Nanobody variants against oligoribonuclease

The target was oligoribonuclease from Bacteria candidate phyla.

Target sequence: MKAKFKPQRILWLDMEMTGLDPVEDFPIEVAMIVTDWGFTEIAHFEGAAHWCSKKMQARFDKNKSFWYGDGATAREQLIAQNKATKITKAQLERDILAFLDEYFDDTPILLAGNSIHQDRRFIDHWFKKFSKRLHYRMLDVSAWKVVFEGKYGKKFAKPEDHRALEDIRGSIQELQYYLKKVKS

Starting nanobody, numbered sequentially along the chain: EVQLVESGGGLVKPGGSLRLSCAASGFTPSDPKMAWFRQAPGKEREFVSAITDGGKTWYVDSVKGRFTISRDNAKNSLYLQMNSLRAEDTAVYYCAALPSLEKFGYEYYYWGQGTLVTVSS

Computed backbone of the complex, before any changes:
Amino acid sequence: MKAKFKPQRILWLDMEMTGLDPVEDFPIEVAMIVTDWGFTEIAHFEGAAHWCSKKMQARFDKNKSFWYGDGATAREQLIAQNKATKITKAQLERDILAFLDEYFDDTPILLAGNSIHQDRRFIDHWFKKFSKRLHYRMLDVSAWKVVFEGKYGKKFAKPEDHRALEDIRGSIQELQYYLKKVKS
Amino acid sequence: EVQLVESGGGLVKPGGSLRLSCAASGFTPSDPKMAWFRQAPGKEREFVSAITDGGKTWYVDSVKGRFTISRDNAKNSLYLQMNSLRAEDTAVYYCAALPSLEKFGYEYYYWGQGTLVTVSS
Repeated sequence: MKAKFKPQRILWLDMEMTGLDPVEDFPIEVAMIVTDWGFTEIAHFEGAAHWCSKKMQARFDKNKSFWYGDGATAREQLIAQNKATKITKAQLERDILAFLDEYFDDTPILLAGNSIHQDRRFIDHWFKKFSKRLHYRMLDVSAWKVVFEGKYGKKFAKPEDHRALEDIRGSIQELQYYLKKVKS
Repeated sequence: EVQLVESGGGLVKPGGSLRLSCAASGFTPSDPKMAWFRQAPGKEREFVSAITDGGKTWYVDSVKGRFTISRDNAKNSLYLQMNSLRAEDTAVYYCAALPSLEKFGYEYYYWGQGTLVTVSS
């Protein structure tokens, strides 16, 4: 008889990607925060892999409205990061798995974030071993956003830094905003 | 139906000012991220400025200190105050919008028809 899915911890994740196509675009950096259901940070991870500069530049040019617009500072920082790191995609995945082993047992992991299904498509394509650690259910804060905006006209003003770790903290704050509204 | 309608373009002398407006409609339930782009004759469309629904702003370097983006969410309107105008600012100015999509905002896909700004002696 299978044990019921009762996660004690939540894996919050955000990626910086070159664009929206999980096959053609690259997951440049990965950030994760581990919380319990009290949403207190237990641990965090930041990692980035090296990608071919010409291929990465081609994707920035494909998505130029953002990368040469309000994302231009982030693009410059991500290019500099890419030049500085020697970490391969395979090593990044090993580092992710080592982090998961420290904070989670062998049961499937609850993945969380805003529009987390998009990150999941990248994980499933680029990080096959990481993908196998995840439960099929996800905590998508954007589903809560849709309900609160559509039904109640309530909006959360989340800061956007276009960098993964800071964006995760915004996602956690956003869910807490919605949960306070439900408790009343 | 999403619609973006620009106004406020015209002819102005170097050093002058103009205020562009963009009336937005059809964005439910969320207020979009909005931007101004411009296209000079014979050139590609280029980014000028963006503003989120929360009021965070960005500017291309060539307009910093001269242009100010703002929005009025109650009126669904976007503004661009353009001061100290230069001949190089001559272009068709486009209002653009992107629904508030946290991980899907790499291309603006709603565009107005444009308003012409001419800076000339």

All structures, and all judgments of whether binding rose, fell or held, were computed rather than measured.

1. The first round combined S30R, A50S, K56D and Y106T. Binder Tyr106, in CDR3, lay against target Gly19, Leu20, Asn63, Phe66 and Trp67 and hydrogen-bonded to the Met17 backbone. Ser30 grazed target Glu149 and Lys155, Ala50 met Asp70, and Lys56 bonded to the Glu160 backbone. The set was predicted to diminish binding greatly, leaving no reliable pose. Losing the large ring was a plausible cause, though not an isolated one.

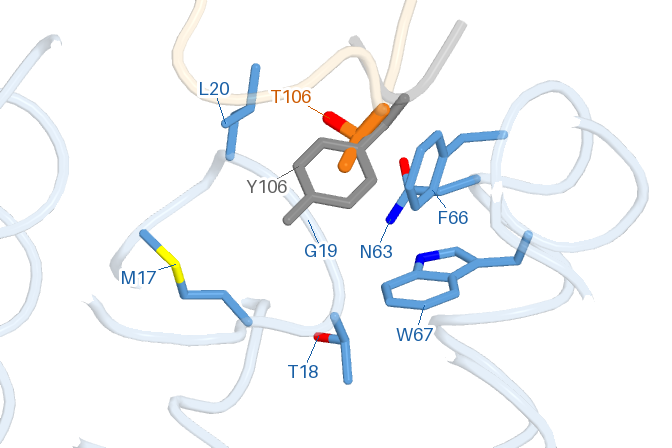
Y106T near target Met17, Leu20, Phe66 and Trp67, with the old side chain gray, the new one orange and target residues blue. These views use one predicted model apiece and draw its polar contacts as dashes; a bond that most other predictions lack is treated as absent in the text.

2. Next came W58K, E102Q and K103T. Binder Trp58 rested on target Asp70, while Glu102 formed a salt bridge with target Lys145, and Lys103 with target Asp14 and Asp119. The variant was predicted to bind far worse and could not be placed with confidence. Neither glutamine nor threonine carries a charge, so the missing ion pairs may have mattered.

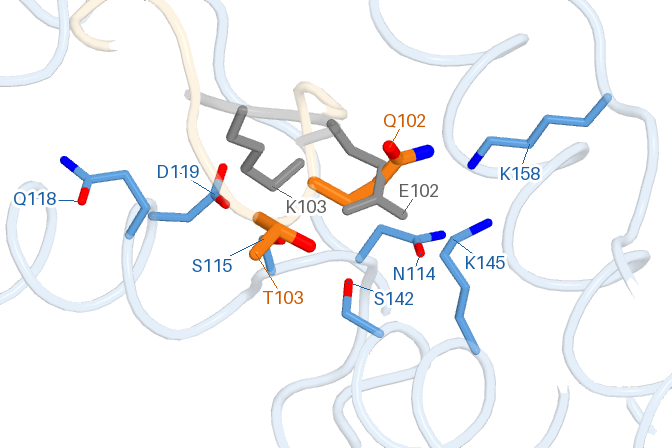
E102Q and K103T near target Asn114, Ser115, Asp119 and Lys145.

3. E102N, F104T, Y106W and Y108Q all fell in CDR3. Between Glu102 and Tyr106, binder Phe104 contacted target Leu20, Ser115, His117 and Gln118, while Tyr108 hydrogen-bonded to target Asp70. The combination was computed to be strongly unfavorable, with no dependable pose. Removing one ring while enlarging another may have spoiled the loop's fit.

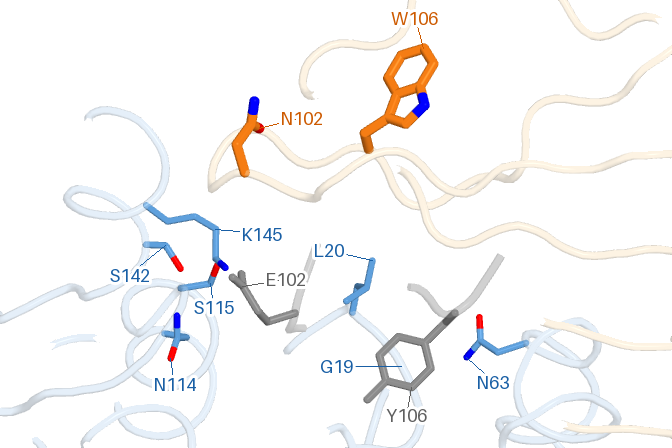
Y106W and E102N overlaid on the parent's pose, near target Leu20, Asn63, Asn114 and Lys145.

4. W58Y, E102L, F104H and Y106F altered the ring on target Asp70, the partner of target Lys145 and both rings on target Leu20. Together they were predicted to be harmless but no advance, so the parent stayed. Leu102 held no lasting contact, but Tyr58 reached target His162, His104 met target Met15 and Met17, and Phe106 filled the tyrosine's site. New packing of binder Leu101 against target Lys145 and Val146 may have helped offset the lost salt bridge.

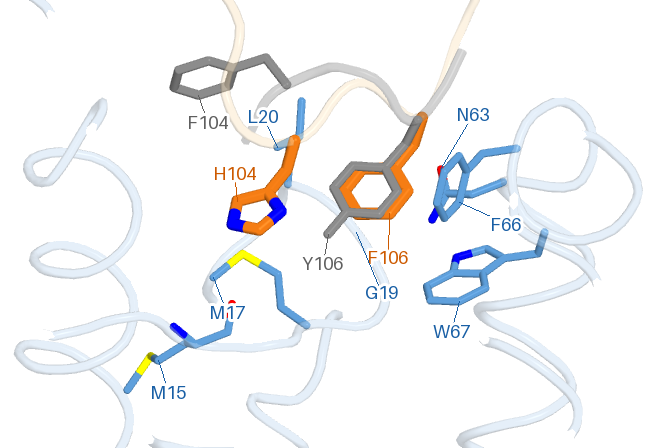
Y106F and F104H near target Met15, Met17, Leu20 and Phe66.

5. This round made D31E, K33F, K103Y and Y108H. Binder Asp31 paired with target Lys155, Lys33 and Tyr108 with target Asp70, and Lys103 with target Asp14 and Asp119. The replacements were predicted to be very harmful, and no convincing pose emerged. Stripping lysines from opposite the target's aspartates was the likely cost.

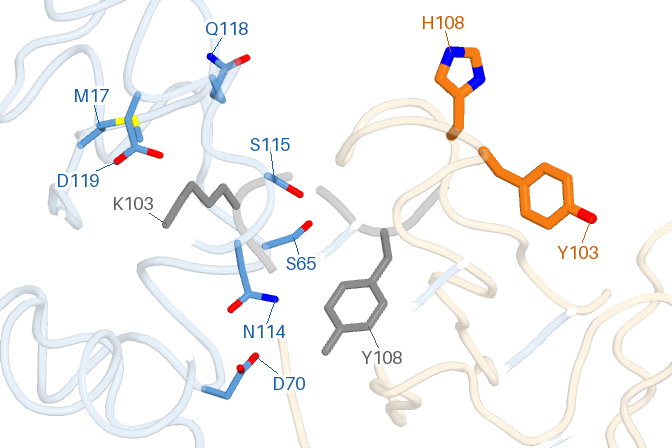
K103Y and Y108H overlaid on the parent's pose, near target Asp70, Gln118 and Asp119.

6. T52Y, E102F, K103N and F104L changed a threonine that brushed target Glu160 and the CDR3 stretch facing target Lys145, Asp119 and Leu20. Predicted binding diminished sharply, again without a trustworthy pose. Every variant lacking binder Lys103 had fared this way, suggesting that its charge mattered, although it was never replaced alone.

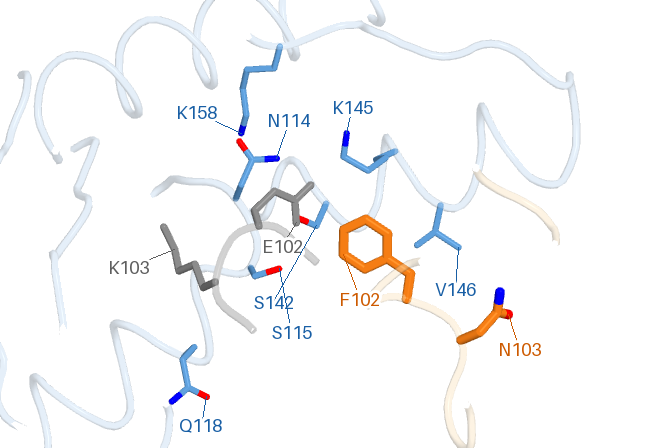
K103N and E102F overlaid on the parent's pose, near target Asn114, Gln118 and Lys145.

7. W58Y and F104L replaced the indole on target Asp70 and the phenyl ring between target Leu20 and Gln118. The pair was predicted to boost binding and became the parent. Tyr58 lay against target Asp70 and His162, whereas Leu104 only grazed target Leu20. Tyrosine may have fitted its site better, but several contacts were lost, and those remaining did not readily explain the gain.

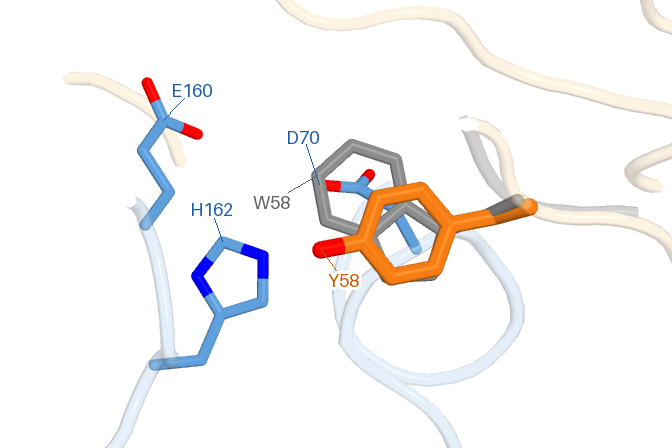
W58Y near target Asp70, Glu160 and His162.

8. Y58P and E107D acted on that tyrosine and on a glutamate hydrogen-bonded to target Ser65. The modelled interface deteriorated. Asp107 added bonds to the target backbone at Ser65 and Phe66, but Pro58 kept only target Asp70. The lost ring, or proline's constraint on the binder backbone, probably outweighed those additions.

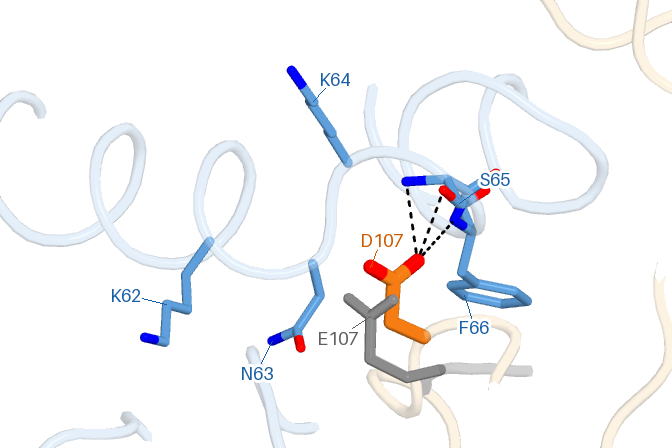
E107D near target Asn63, Ser65 and Phe66.

9. D53W and Y58K both lay in CDR2, where Asp53 sat near the like charge of target Glu160 and Tyr58 touched target Asp70 and His162. The result was computed to be highly unfavorable. With no reliable pose the cause stayed uncertain, but a bulky indole at 53 or a missing ring at 58 could have been responsible.

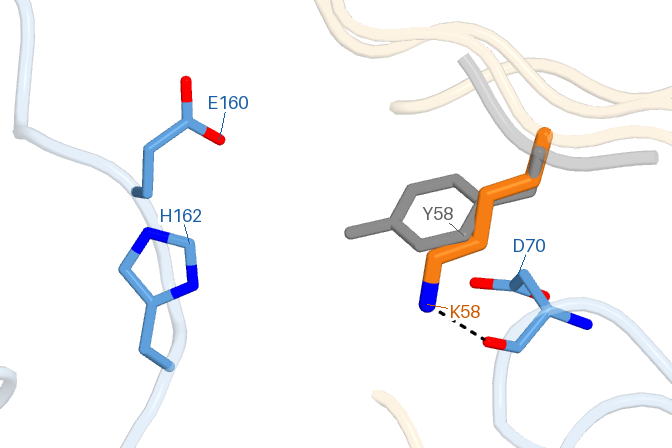
Y58K near target Asp70, Glu160 and His162.

10. K33R and D53E lengthened the side chains facing target Asp70 and Glu160, respectively. Predicted binding was essentially unchanged, and the parent was retained. Arg33 preserved the salt bridge and Glu53 found no steady partner, consistent with replacements that conserved charge.

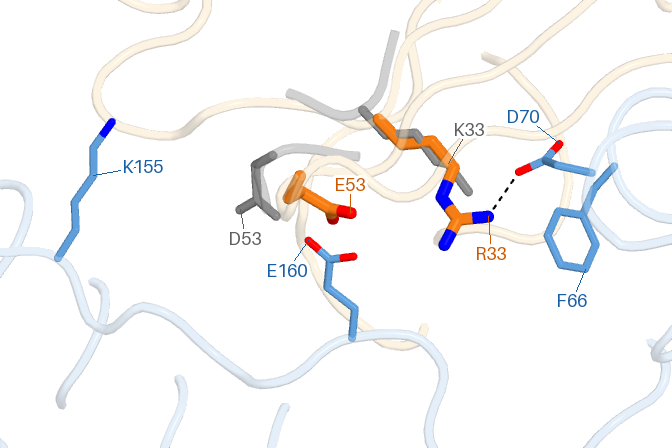
K33R and D53E near target Asp70, Lys155 and Glu160.

11. P32Y, L101D, L104F and Y106F followed. Binder Pro32 and Leu101 had no stable target contact, Leu104 skimmed target Leu20, and Tyr106 bonded to the target's Met17 backbone. This variant was predicted to bind better and was carried forward. Asp101 formed a salt bridge with target Lys145, and Phe104 packed against target Met17, Leu20, Ser115 and Gln118. Either could explain the gain. Phe106 kept the ring's packing without the hydroxyl, and Tyr32 stayed unengaged.

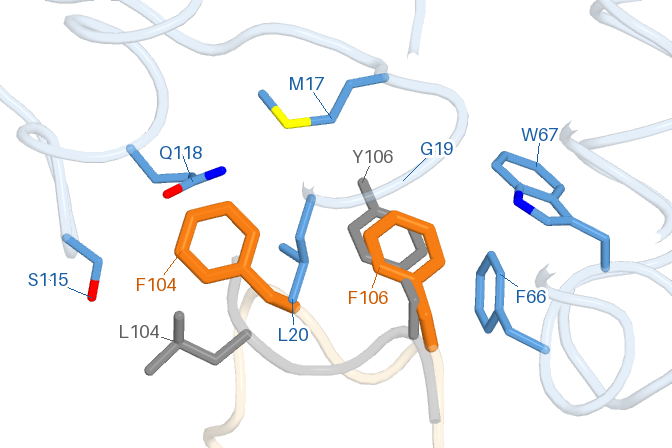
Y106F and L104F near target Met17, Leu20, Trp67 and Gln118.

12. K33R and D101Y changed the salt-bridge partners of target Asp70 and Lys145. They were predicted to diminish binding severely. Arg33 still paired with target Asp70, but Tyr101 lay against target Lys145 without an opposing charge, and Phe104 lost target Ser115 and Gln118. Since K33R had been tolerated in round 10, suspicion fell mainly on D101Y.

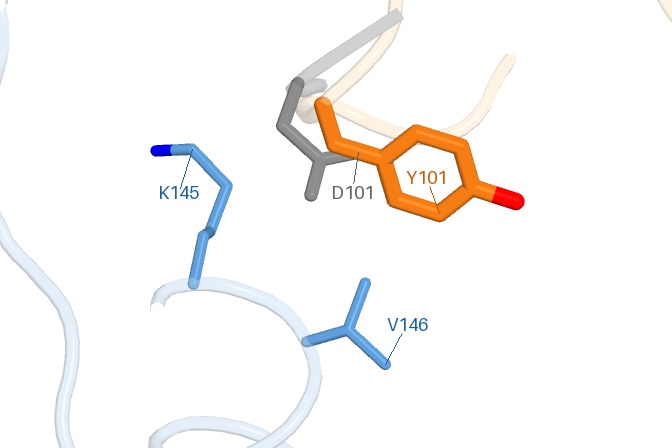
D101Y near target Lys145 and Val146, with the parent overlaid on the variant's pose.

13. K33R was next joined by F104H and F106Y, altering the lysine on target Asp70 and the phenyl rings around target Leu20. The variant was predicted to bind worse. Arg33 kept the salt bridge and Tyr106 regained the bond to target Met17, but His104 touched only that methionine. A smaller, more polar ring probably filled the site less well, a cost that other changes may have masked in round 4.

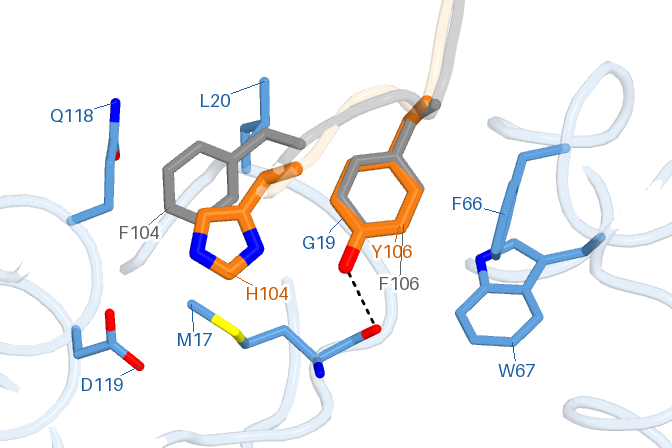
F106Y and F104H near target Met17, Leu20, Trp67 and Gln118.

14. Y58T, D101S and F106H involved all of the following: Tyr58 on target Asp70 and Asp161, Asp101 on target Lys145, and Phe106 on the patch around target Phe66 and Trp67. The modelled interface deteriorated badly and the binder shifted. Thr58 retained target Asp70, Ser101 lost contact, His106 kept only target Leu20, and binder Phe104 shed much of its packing. Weakening an ion pair and a hydrophobic anchor together probably unseated CDR3.

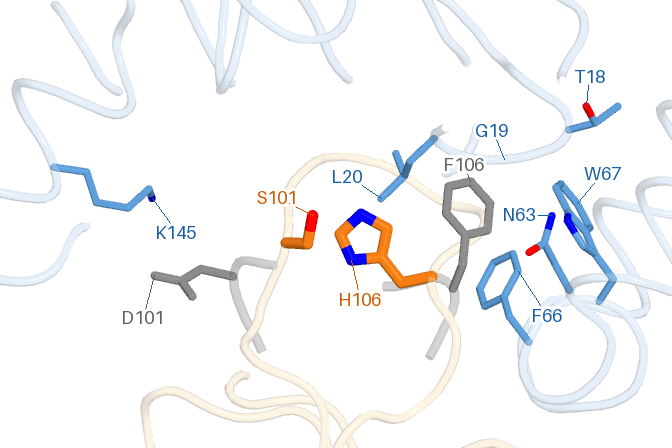
F106H and D101S near target Leu20, Phe66, Trp67 and Lys145.

15. D31Y, A50N and E107N replaced an aspartate paired with target Lys155, an alanine just reaching target Asp70, and a glutamate by then without steady contacts. The set was predicted to be helpful and became the parent. Asn50 packed against target Gly69 and hydrogen-bonded to both the side chain and backbone of Asp70. Tyr31 leaned on target Lys155, and Asn107 brushed target Leu20. The amide at 50 seemed the likeliest contributor, though it was not tested alone.

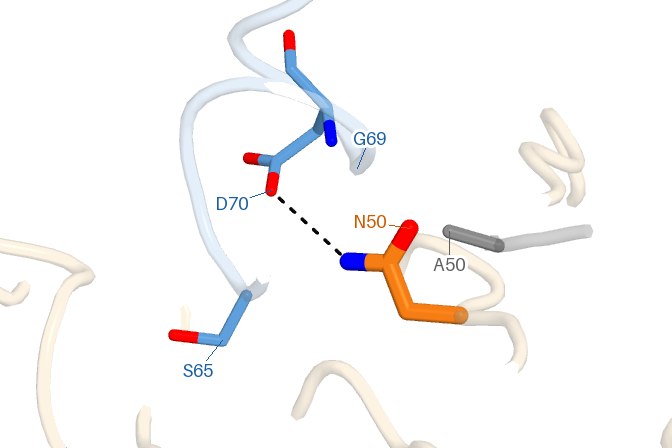
A50N near target Ser65, Gly69 and Asp70.

16. K33H, Y58L and Y59L changed residues facing one target loop: Lys33 paired with its Asp70, Tyr58 covered Gly69 and Asp70, and Tyr59 grazed Tyr68. The combination was computed to be strongly unfavorable. His33 offered a hydrogen bond instead of the salt bridge, Leu58 moved to target Tyr68, and Leu59 made no lasting contact. Binder Asn50 also lost its bonds to target Asp70, suggesting that these neighbors worked together.

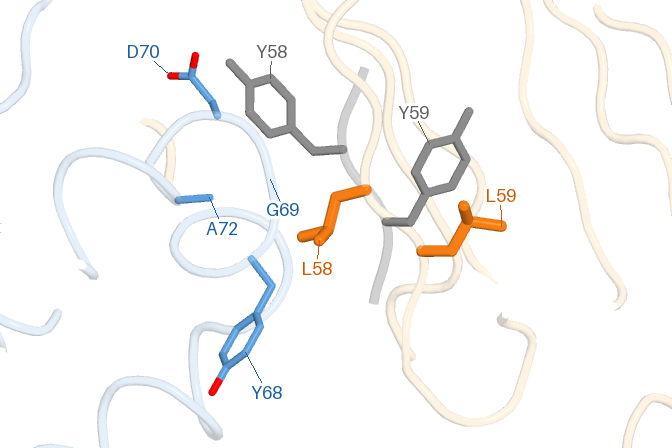
Y58L and Y59L near target Tyr68, Gly69 and Asp70.

The best design came from round 15 and was predicted to bind far better than the start. It carried D31Y, P32Y, A50N, W58Y, L101D, Y106F and E107N.

Its sequence: EVQLVESGGGLVKPGGSLRLSCAASGFTPSYYKMAWFRQAPGKEREFVSNITDGGKTYYVDSVKGRFTISRDNAKNSLYLQMNSLRAEDTAVYYCAALPSDEKFGFNYYYWGQGTLVTVSS

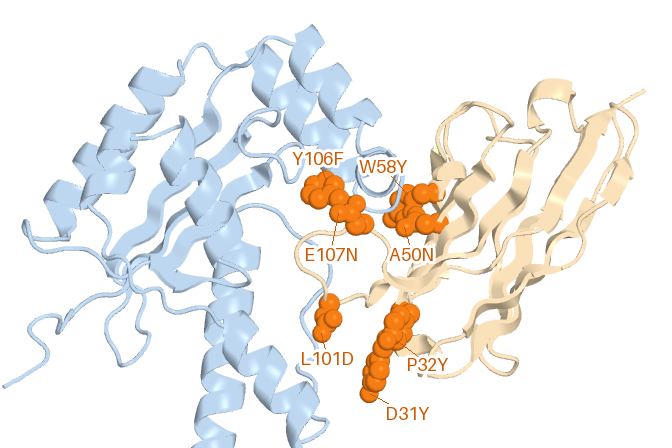
The final complex, with the target pale blue, the binder pale orange and side chains differing from the start as orange spheres.

The predictions favored a CDR3 that combined aromatic packing with complementary charges. Binder Phe104 and Phe106 covered the target surface around Met17, Leu20, Phe66 and Trp67, although leucine at 104 and tyrosine at 106 were workable. Lys103 supplied a positive charge for target Asp14 and Asp119, and Asp101 a negative one for target Lys145 and Lys155. Around target Asp70, the models preferred a positive side chain at binder position 33, a hydrogen-bonding amide at 50 and tyrosine at 58, with framework Phe37 and Phe47 packed near target Ser65.

The predictions argued against removing the charge at 33, 101 or 103, giving up the aromatic ring at 58, or placing threonine, histidine or tryptophan at 106. Because replacements always came in groups, each of these preferences remained an inference.